The starting design was a 120-residue nanobody (VHH) modelled against the Ig-like V-type domain of the rat T-cell surface glycoprotein CD8 alpha chain.

Target sequence: QLQLSPKKVDAEIGQEVKLTCEVLRDTSQGCSWLFRNSSSELLQPTFIIYVSSSRSKLNDILDPNLFSARKENNKYILTLSKFSTKNQGYYFCSITSNSVMYFS

Starting nanobody: QLQLQESGPGLVKPSETLSLTCTVSGGSVSALFYAWGWIRQPPGKGLEWIGHIFNLGLAFYNPSLENRVTISVDTSKNQFSLKLSSVTAADTAVYYCARKDLLKSKYDHRGQGTLVTVSS

Predicted complex (target, then binder):
Amino acid sequence: QLQLSPKKVDAEIGQEVKLTCEVLRDTSQGCSWLFRNSSSELLQPTFIIYVSSSRSKLNDILDPNLFSARKENNKYILTLSKFSTKNQGYYFCSITSNSVMYFS
Amino acid sequence: QLQLQESGPGLVKPSETLSLTCTVSGGSVSALFYAWGWIRQPPGKGLEWIGHIFNLGLAFYNPSLENRVTISVDTSKNQFSLKLSSVTAADTAVYYCARKDLLKSKYDHRGQGTLVTVSS
């Protein structure tokens, strides 16, 4: 299964924020990070970035200076370099392992 | 090349479960960077997003429907499905399955649609 940490972040504007999705099984291949704005009237989540041991792929509409991700062992880490009010909301990780998916 | 085709009963009785299947050809439901979704259009009204499923298991639903809706994937048949429980006449609509390109944040393919009528 997955462990997402931290489960809550009280971030200040401009603060660097790191979110971690840890896979408890060794078969994972990659992680997709998704975001749902808490104050948005948009119903659908936004795909942020996919990251694996070999590559990453950021959503074409997002700024690579503000969003990055990396894998460290079984941990998939999303970094927001400068938090802003547009980033308030719920973050989700989705794990890909040979077409098997795990989520938190 | 990619084609999406809805199938399922066109008539459903009130209080029962609406069940639809989308068959994907010319592509794979397992492909990275896509989500697979359902949208409906009630008679005389605009399009309403029902939900979509990422990476074969993570689903997001319209909050107004989430108590009654389930979207799932069958990779062996290259299909994804919709179940909407406890239907009423308000659920009468044309139902579309669709693929969302996650990198461009937009739907790039949609089925032809299938009318589902909820009636006694």
């Amino acid at each position: 299964q997955l462990q997402l940490s931290p489960k809550k972040v009280d971030a200040e504007i401009g603060q660097e924020v790191k979110l971690t999705c840890e896979v408890l099984r060794d078969t994972s291949q990659g992680c997709s990070w998704l975001f749902r704005n808490s104050s948005s009237e948009l119903l659908q989540p936004t795909f942020i970035i996919y990251v694996s041991s070999s590559r990453s792929k950021l959503n074409d509409i997002l700024d690579p200076n503000l969003f990055s991700a990396r894998k460290e062992n079984n941990k998939y880490i999303l970094t927001l370099s400068k938090f802003s009010t547009k980033n308030q909301g719920y973050y989700f990780c989705s794990i890909t392992s040979n077409s098997v998916m795990y989520f938190s | 090349q990619l084609q999406l085709q809805e199938s399922g009963p066109g008539l459903v009785k009130p209080s029962e479960t609406l069940s639809l299947t989308c068959t994907v050809s010319g592509g794979s439901v397992s492909a990275l960077f896509y989500a697979w979704g359902w949208i409906r259009q009630p008679p005389g009204k605009g399009l309403e997003w029902i939900g979509h499923i990422f990476n074969l298991g993570l689903a997001f639903y319209n909050p107004s429907l989430e108590n009654r809706v389930t979207i799932s994937v069958d990779t062996s048949k290259n299909q994804f499905s919709l179940k909407l429980s406890s239907v009423t006449a308000a659920d009468t609509a044309v139902y579309y399955c669709a693929r969302k390109d996650l990198l461009k944040s937009k739907y790039d393919h949609r089925g032809q649609g299938t009318l589902v009528t909820v009636s006694s």

Nothing was measured at the bench: all structures and effects on binding were computed. Residues are numbered sequentially along each chain, not by an antibody scheme.

The nanobody sat across the target's strands and adjoining loops. From CDR2, F54 and F60 covered a hydrophobic patch around target L34 and P45. F33 of CDR1 and L102 and L103 of CDR3 gathered around target F47, and CDR3 also made polar contacts with target Q44, N59 and D60. Framework residues W49, N62 and P63 leaned on target L43. Each step mutated the best design so far, called the parent.

Step 1 was S105F in CDR3, where the serine had hydrogen-bonded to target N59. The predicted effect on binding was unfavorable. The phenylalanine lay against target T46 and I61 without that bond, and binder N62 lost touch with target L43. Fitting in the large ring may have shifted the nanobody. The mutation was dropped.

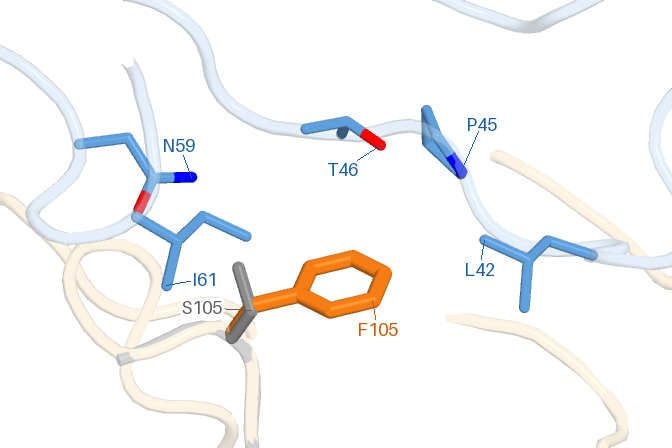
S105F near target T46, N59 and I61, with the old side chain in gray, the new one in orange and target residues in blue. These views use one predicted model apiece and draw its polar contacts as dashes; a bond that most other predictions lack is treated as absent in the text.

Step 2, S105P, replaced the same partner of target N59 with proline. Predicted affinity fell sharply, and the nanobody could not be placed reliably. Proline restricts the backbone and lacks an amide hydrogen, so it may have distorted this stretch of CDR3.

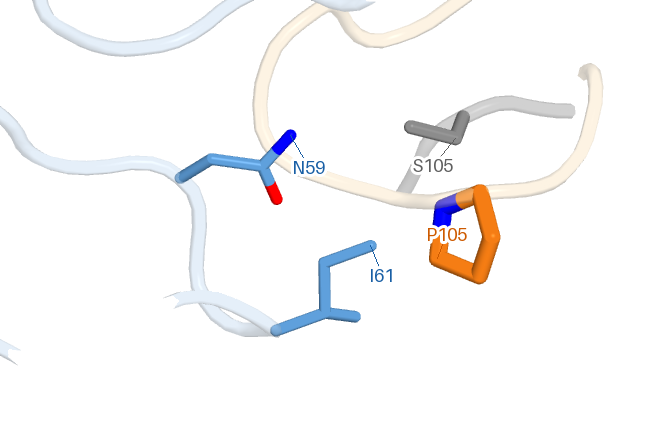
S105P beside target N59 and I61.

Step 3 combined F33Y in CDR1 with F54M in CDR2. Binder F33 had rested on target F47, Y50 and K57, and binder F54 on target L34 and P45. Interaction was computed to be strongly disfavored, and no dependable binding geometry emerged. Either burying a hydroxyl or trading a flat ring for a flexible chain could have been responsible.

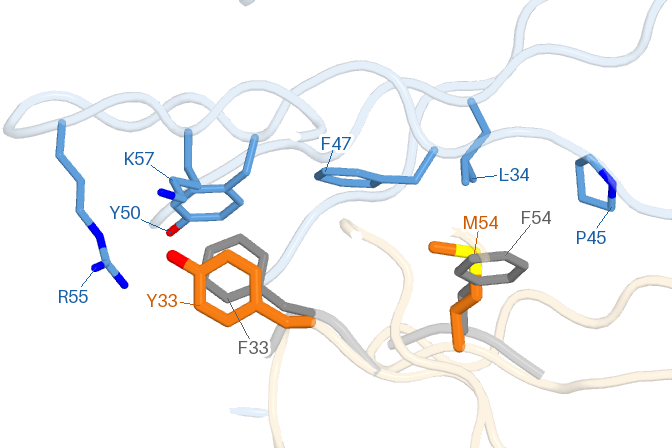
F33Y and F54M laid onto the parent's pose, with target L34, P45, F47, Y50 and K57.

Step 4 was F60E, at a CDR2 ring that had nestled against target L34, P45 and F92. Modelled binding was far weaker than for the parent, and the pose became uncertain. A carboxylate on this nonpolar patch would probably shed water with little in return, even with target R36 nearby.

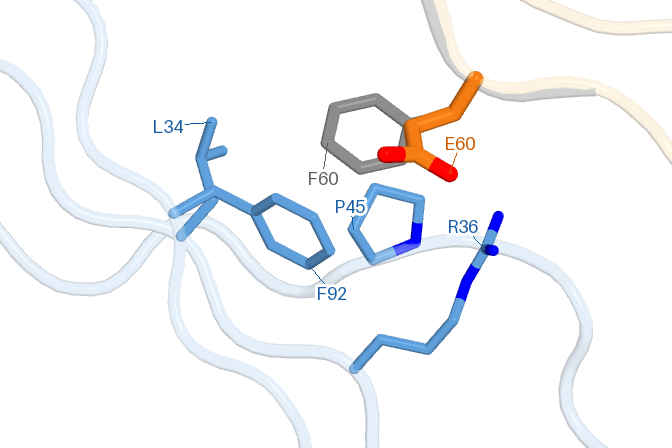
F60E overlaid on the parent's pose, among target L34, R36, P45 and F92.

Step 5 paired N55F in CDR2 with L103Y in CDR3. The asparagine had hydrogen-bonded to target S32 and S94. The leucine had touched target F47 and K57, its backbone bonding to that of target D60. The complex was predicted to be much less stable, with no trustworthy arrangement. Lost polar contacts or added bulk at either site might have explained it.

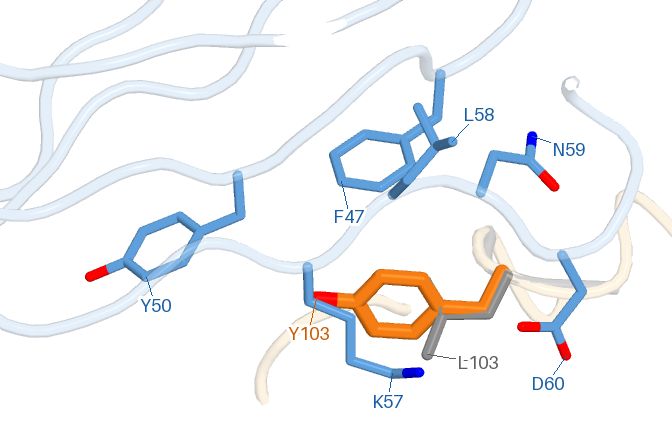
L103Y with target F47, Y50, K57 and D60.

Step 6, S105N, put an amide in place of the hydroxyl that bonded to target N59. The variant was predicted to perform on par with the parent, which was retained. The asparagine touched target I61 and made no bond to N59. That bond therefore seemed dispensable, leaving size and backbone shape as likelier explanations for the phenylalanine and proline results.

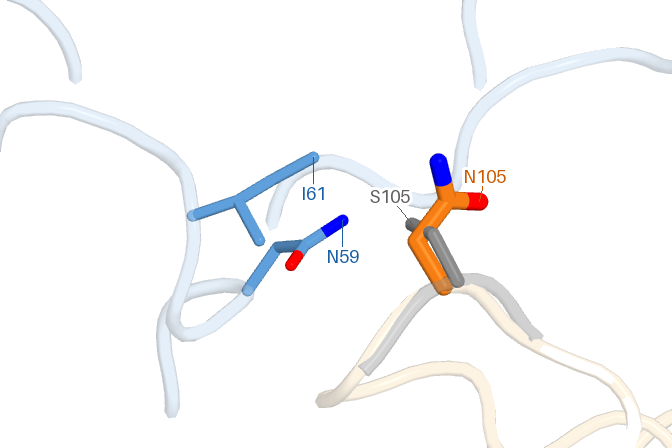
S105N next to target N59 and I61.

Step 7 made two CDR3 mutations, K100N and L103R. The lysine had hydrogen-bonded to target Q44, and the leucine had sat against target F47 and K57. The computed effect on binding was strongly unfavorable, and no clear pose was found. Arginine beside target K57 could have brought like charges together, though its effect was not separated from that of K100N.

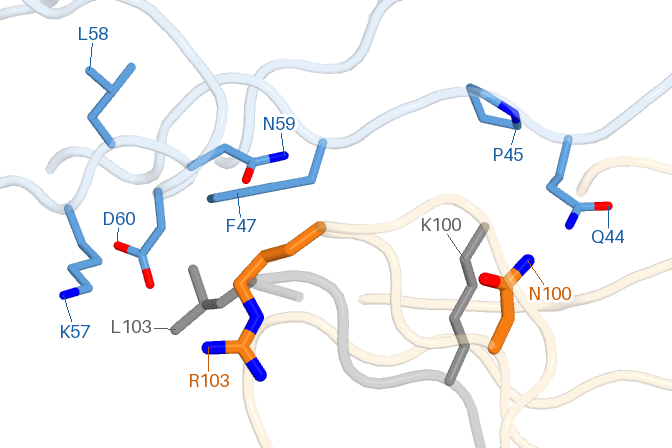
L103R and K100N with target Q44, F47, K57 and D60.

Step 8 was L102F in CDR3. The leucine had contacted target F47 and formed a backbone hydrogen bond to target N59. The substitution reduced predicted affinity. The ring kept contact with target F47 and reached target L34, but the backbone bond disappeared, suggesting that the extra packing pulled the loop out of position.

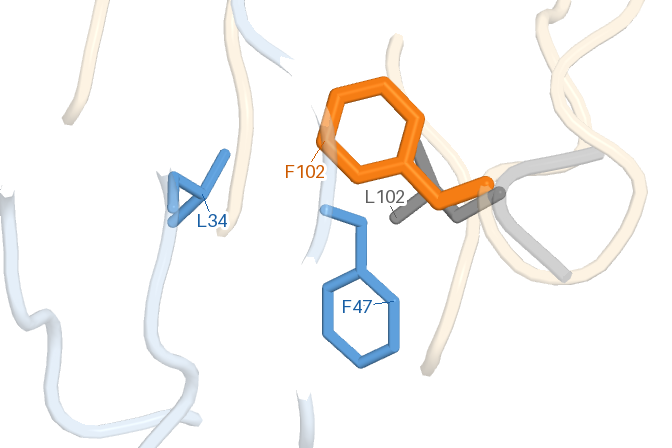
L102F beside target L34 and F47.

Step 9, F60Y, added a hydroxyl to the CDR2 ring lying on target L34, P45 and F92. The modelled interaction was heavily disfavored, and the nanobody had no settled placement. Together with the glutamate result, this suggested a snug site with little tolerance for polar groups. The starting design remained the parent.

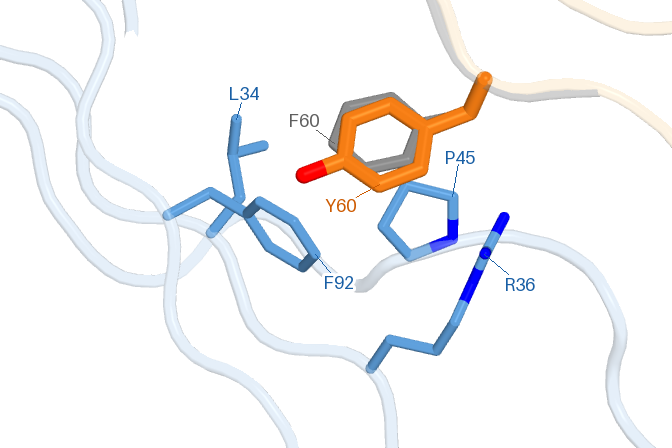
F60Y superimposed on the parent's pose, with target L34, R36, P45 and F92.

Step 10 was K100V, removing the CDR3 lysine that hydrogen-bonded to target Q44. Predicted binding was stronger than for the parent, and the mutation was carried forward. The valine made no consistent target contact, and binder Y107 also lost its hydrogen bond to target Q44, so the contacts did not explain the gain. Possibly valine steadied the base of the loop or avoided the cost of partly burying a charge.

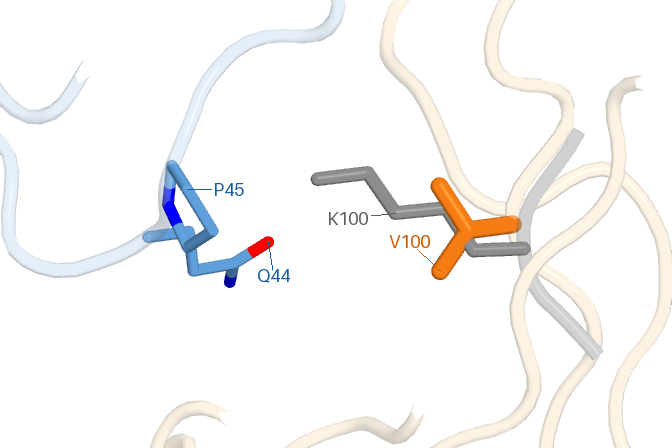
K100V near target Q44 and P45.

Step 11 was Y107Q, at a CDR3 tyrosine that by then only grazed target Q44. The complex was expected to be about as stable as before, and the parent stayed. The glutamine had no lasting target contact, and binder H52 came away from target P45. The tyrosine ring apparently contributed little in this setting.

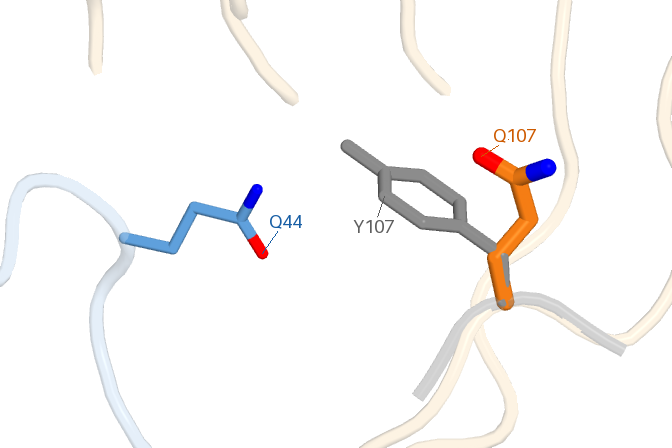
Y107Q with target Q44.

Step 12 was H52T in CDR2, where the histidine had lain against target Q44 and P45. The variant outperformed the parent in the prediction and took its place. Threonine stayed against target Q44 and added a hydrogen bond to it. A short hydroxyl side chain probably fitted beside this glutamine more comfortably than the imidazole ring had.

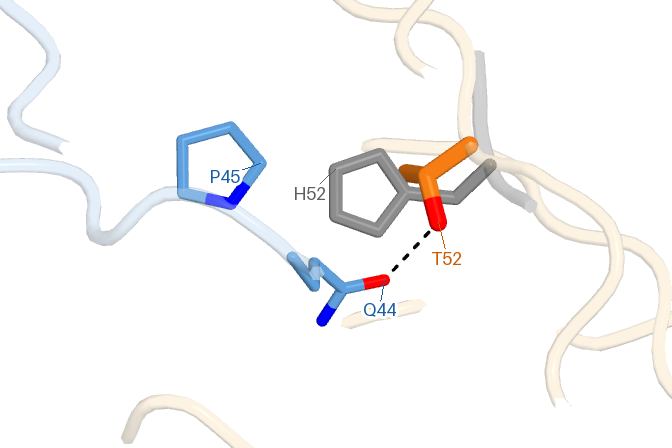
H52T beside target Q44 and P45.

Step 13 was A59P, at a CDR2 alanine with no regular target contact. The computed effect on binding was essentially null, and the mutation was not kept. Proline also stayed clear of the target, and the backbone here appeared to accept its constraint.

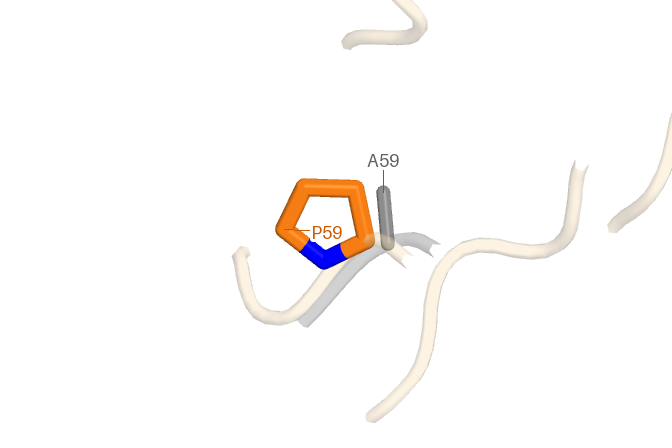
A59P, with no target residue close enough to be drawn.

Step 14 combined V29I in CDR1 with L102D in CDR3. The valine had made no persistent target contact, while the leucine had touched target F47 and bonded through its backbone to target N59. The pair enhanced predicted affinity, and both entered the parent. Isoleucine remained off the interface, and aspartate preserved both of the leucine's contacts, leaving the gain unexplained. Better internal packing at binder position 29 or a more favorable charge at 102 were possible, but neither mutation was tested alone.

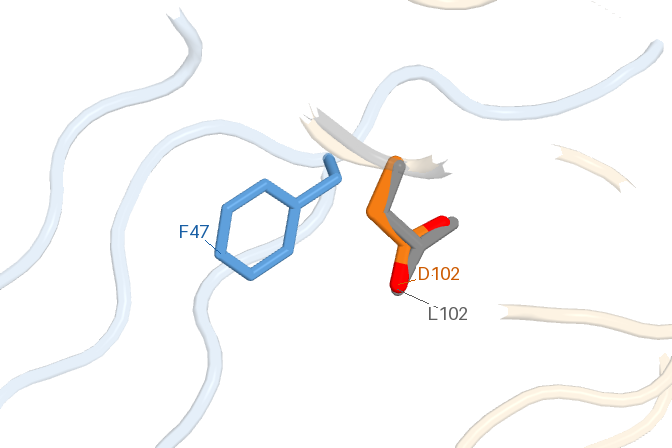
L102D against target F47.

Step 15 was N55D in CDR2. In this parent the asparagine hydrogen-bonded to target S94 and touched target M101. The interaction was predicted to be largely unaffected, so asparagine stayed. Aspartate bonded to target S32 and S94 and rested on target T96. The added hydrogen bonding may have been offset by the cost of taking a charge out of water.

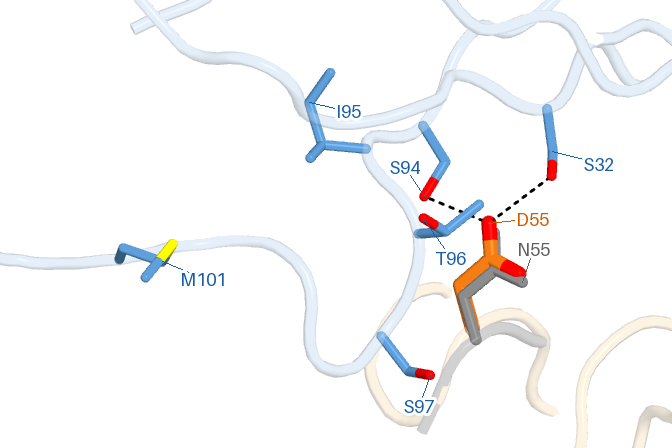
N55D among target S32, S94, T96 and M101.

Step 16 joined L32Y in CDR1 to L103H in CDR3. Binder L32 had only brushed target T96, whereas binder L103 held its contacts with target F47, K57 and the D60 backbone. Computed binding was much weaker than for the parent, with no reliable pose to inspect. Histidine may have been too polar for the leucine's site, or tyrosine too large for its own.

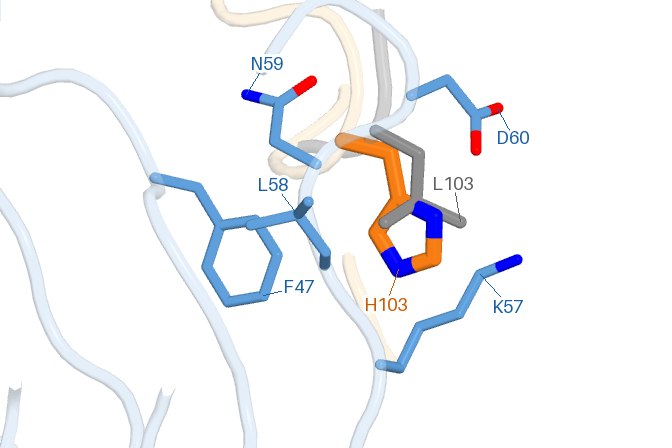
L103H with target F47, K57, N59 and D60.

Step 17 changed CDR3 neighbors with L103Y and K104H. The leucine had rested on target F47 and K57, and the lysine had formed a salt bridge with target D60. The modelled complex was far less stable. Tyrosine kept the leucine's contacts, including the backbone bond, but histidine merely touched target D60, and binder F33 lost contact with target F47 and K57. Crowding of binder F33, loss of the salt bridge, or both could have caused the drop.

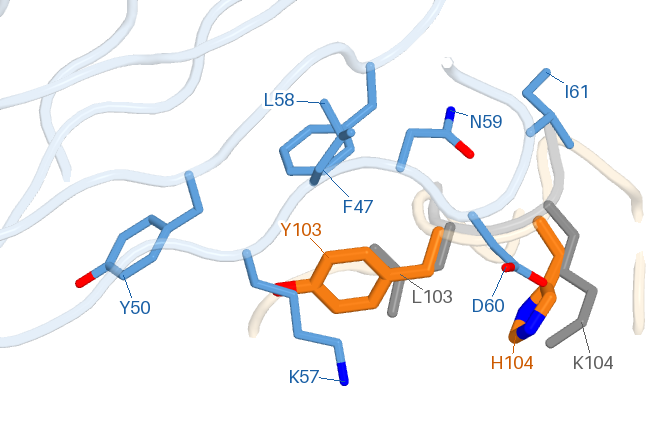
L103Y and K104H near target F47, Y50, K57 and D60.

Step 18 combined the reversion T52H with N55D in CDR2. The threonine had hydrogen-bonded to target Q44, and the asparagine had bonded to target S94 while touching target M101. The variant was predicted to perform far worse than the parent and could not be positioned with confidence. Since N55D alone had been neutral, suspicion fell on the returning histidine. Earlier designs had docked with binder H52, however, so the size of the loss probably depended on the accompanying mutations.

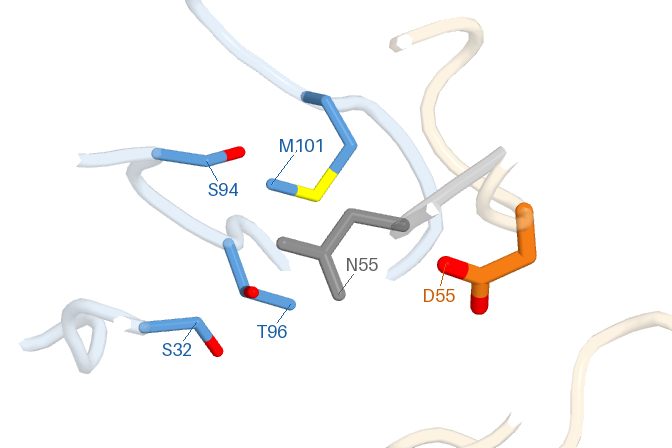
N55D laid onto the parent's pose, with target S32, S94, T96 and M101.

The best design was the one from step 14, carrying V29I, H52T, K100V and L102D. Its predicted binding was far better than that of the starting design, and its interface was modelled with confidence.

Final nanobody: QLQLQESGPGLVKPSETLSLTCTVSGGSISALFYAWGWIRQPPGKGLEWIGTIFNLGLAFYNPSLENRVTISVDTSKNQFSLKLSSVTAADTAVYYCARVDDLKSKYDHRGQGTLVTVSS

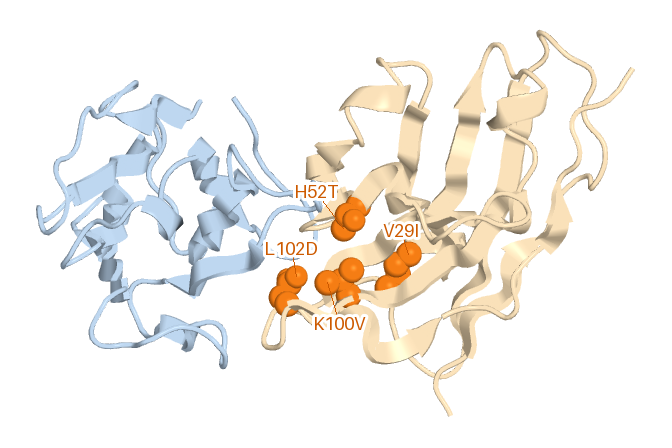
The whole final complex, with the target in pale blue, the binder in pale orange and side chains that differ from the start as orange spheres.

The predictions favored a binder that covered two hydrophobic areas with closely fitting nonpolar side chains. Binder F54 and F60 lay over target L34 and P45, with F60 also reaching target F92, while binder F33 and L103 shared target F47 and K57. The evidence was clearest for phenylalanine at 60, where even an added hydroxyl was very costly. Every variant that changed binder F33, F54 or L103 also fared far worse, although each carried two mutations.

Near target Q44, the predictions favored small, uncharged binder residues: a hydrogen-bonding threonine at 52 and a valine at 100, which touched that glutamine in the final model. Binder position 55 accepted asparagine or aspartate facing target S94. Along target N59 and D60, the best design kept backbone hydrogen bonds from binder positions 102 and 103 and a salt bridge from K104, with D102 supported only in company with I29. Binder position 105 suited a small polar residue, while 59 and 107 tolerated the replacements tried. The binder changes to avoid, by these predictions, were polar groups at 60, a bulky ring at 102 or 105, proline at 105 and, less certainly, larger or more polar replacements for L103.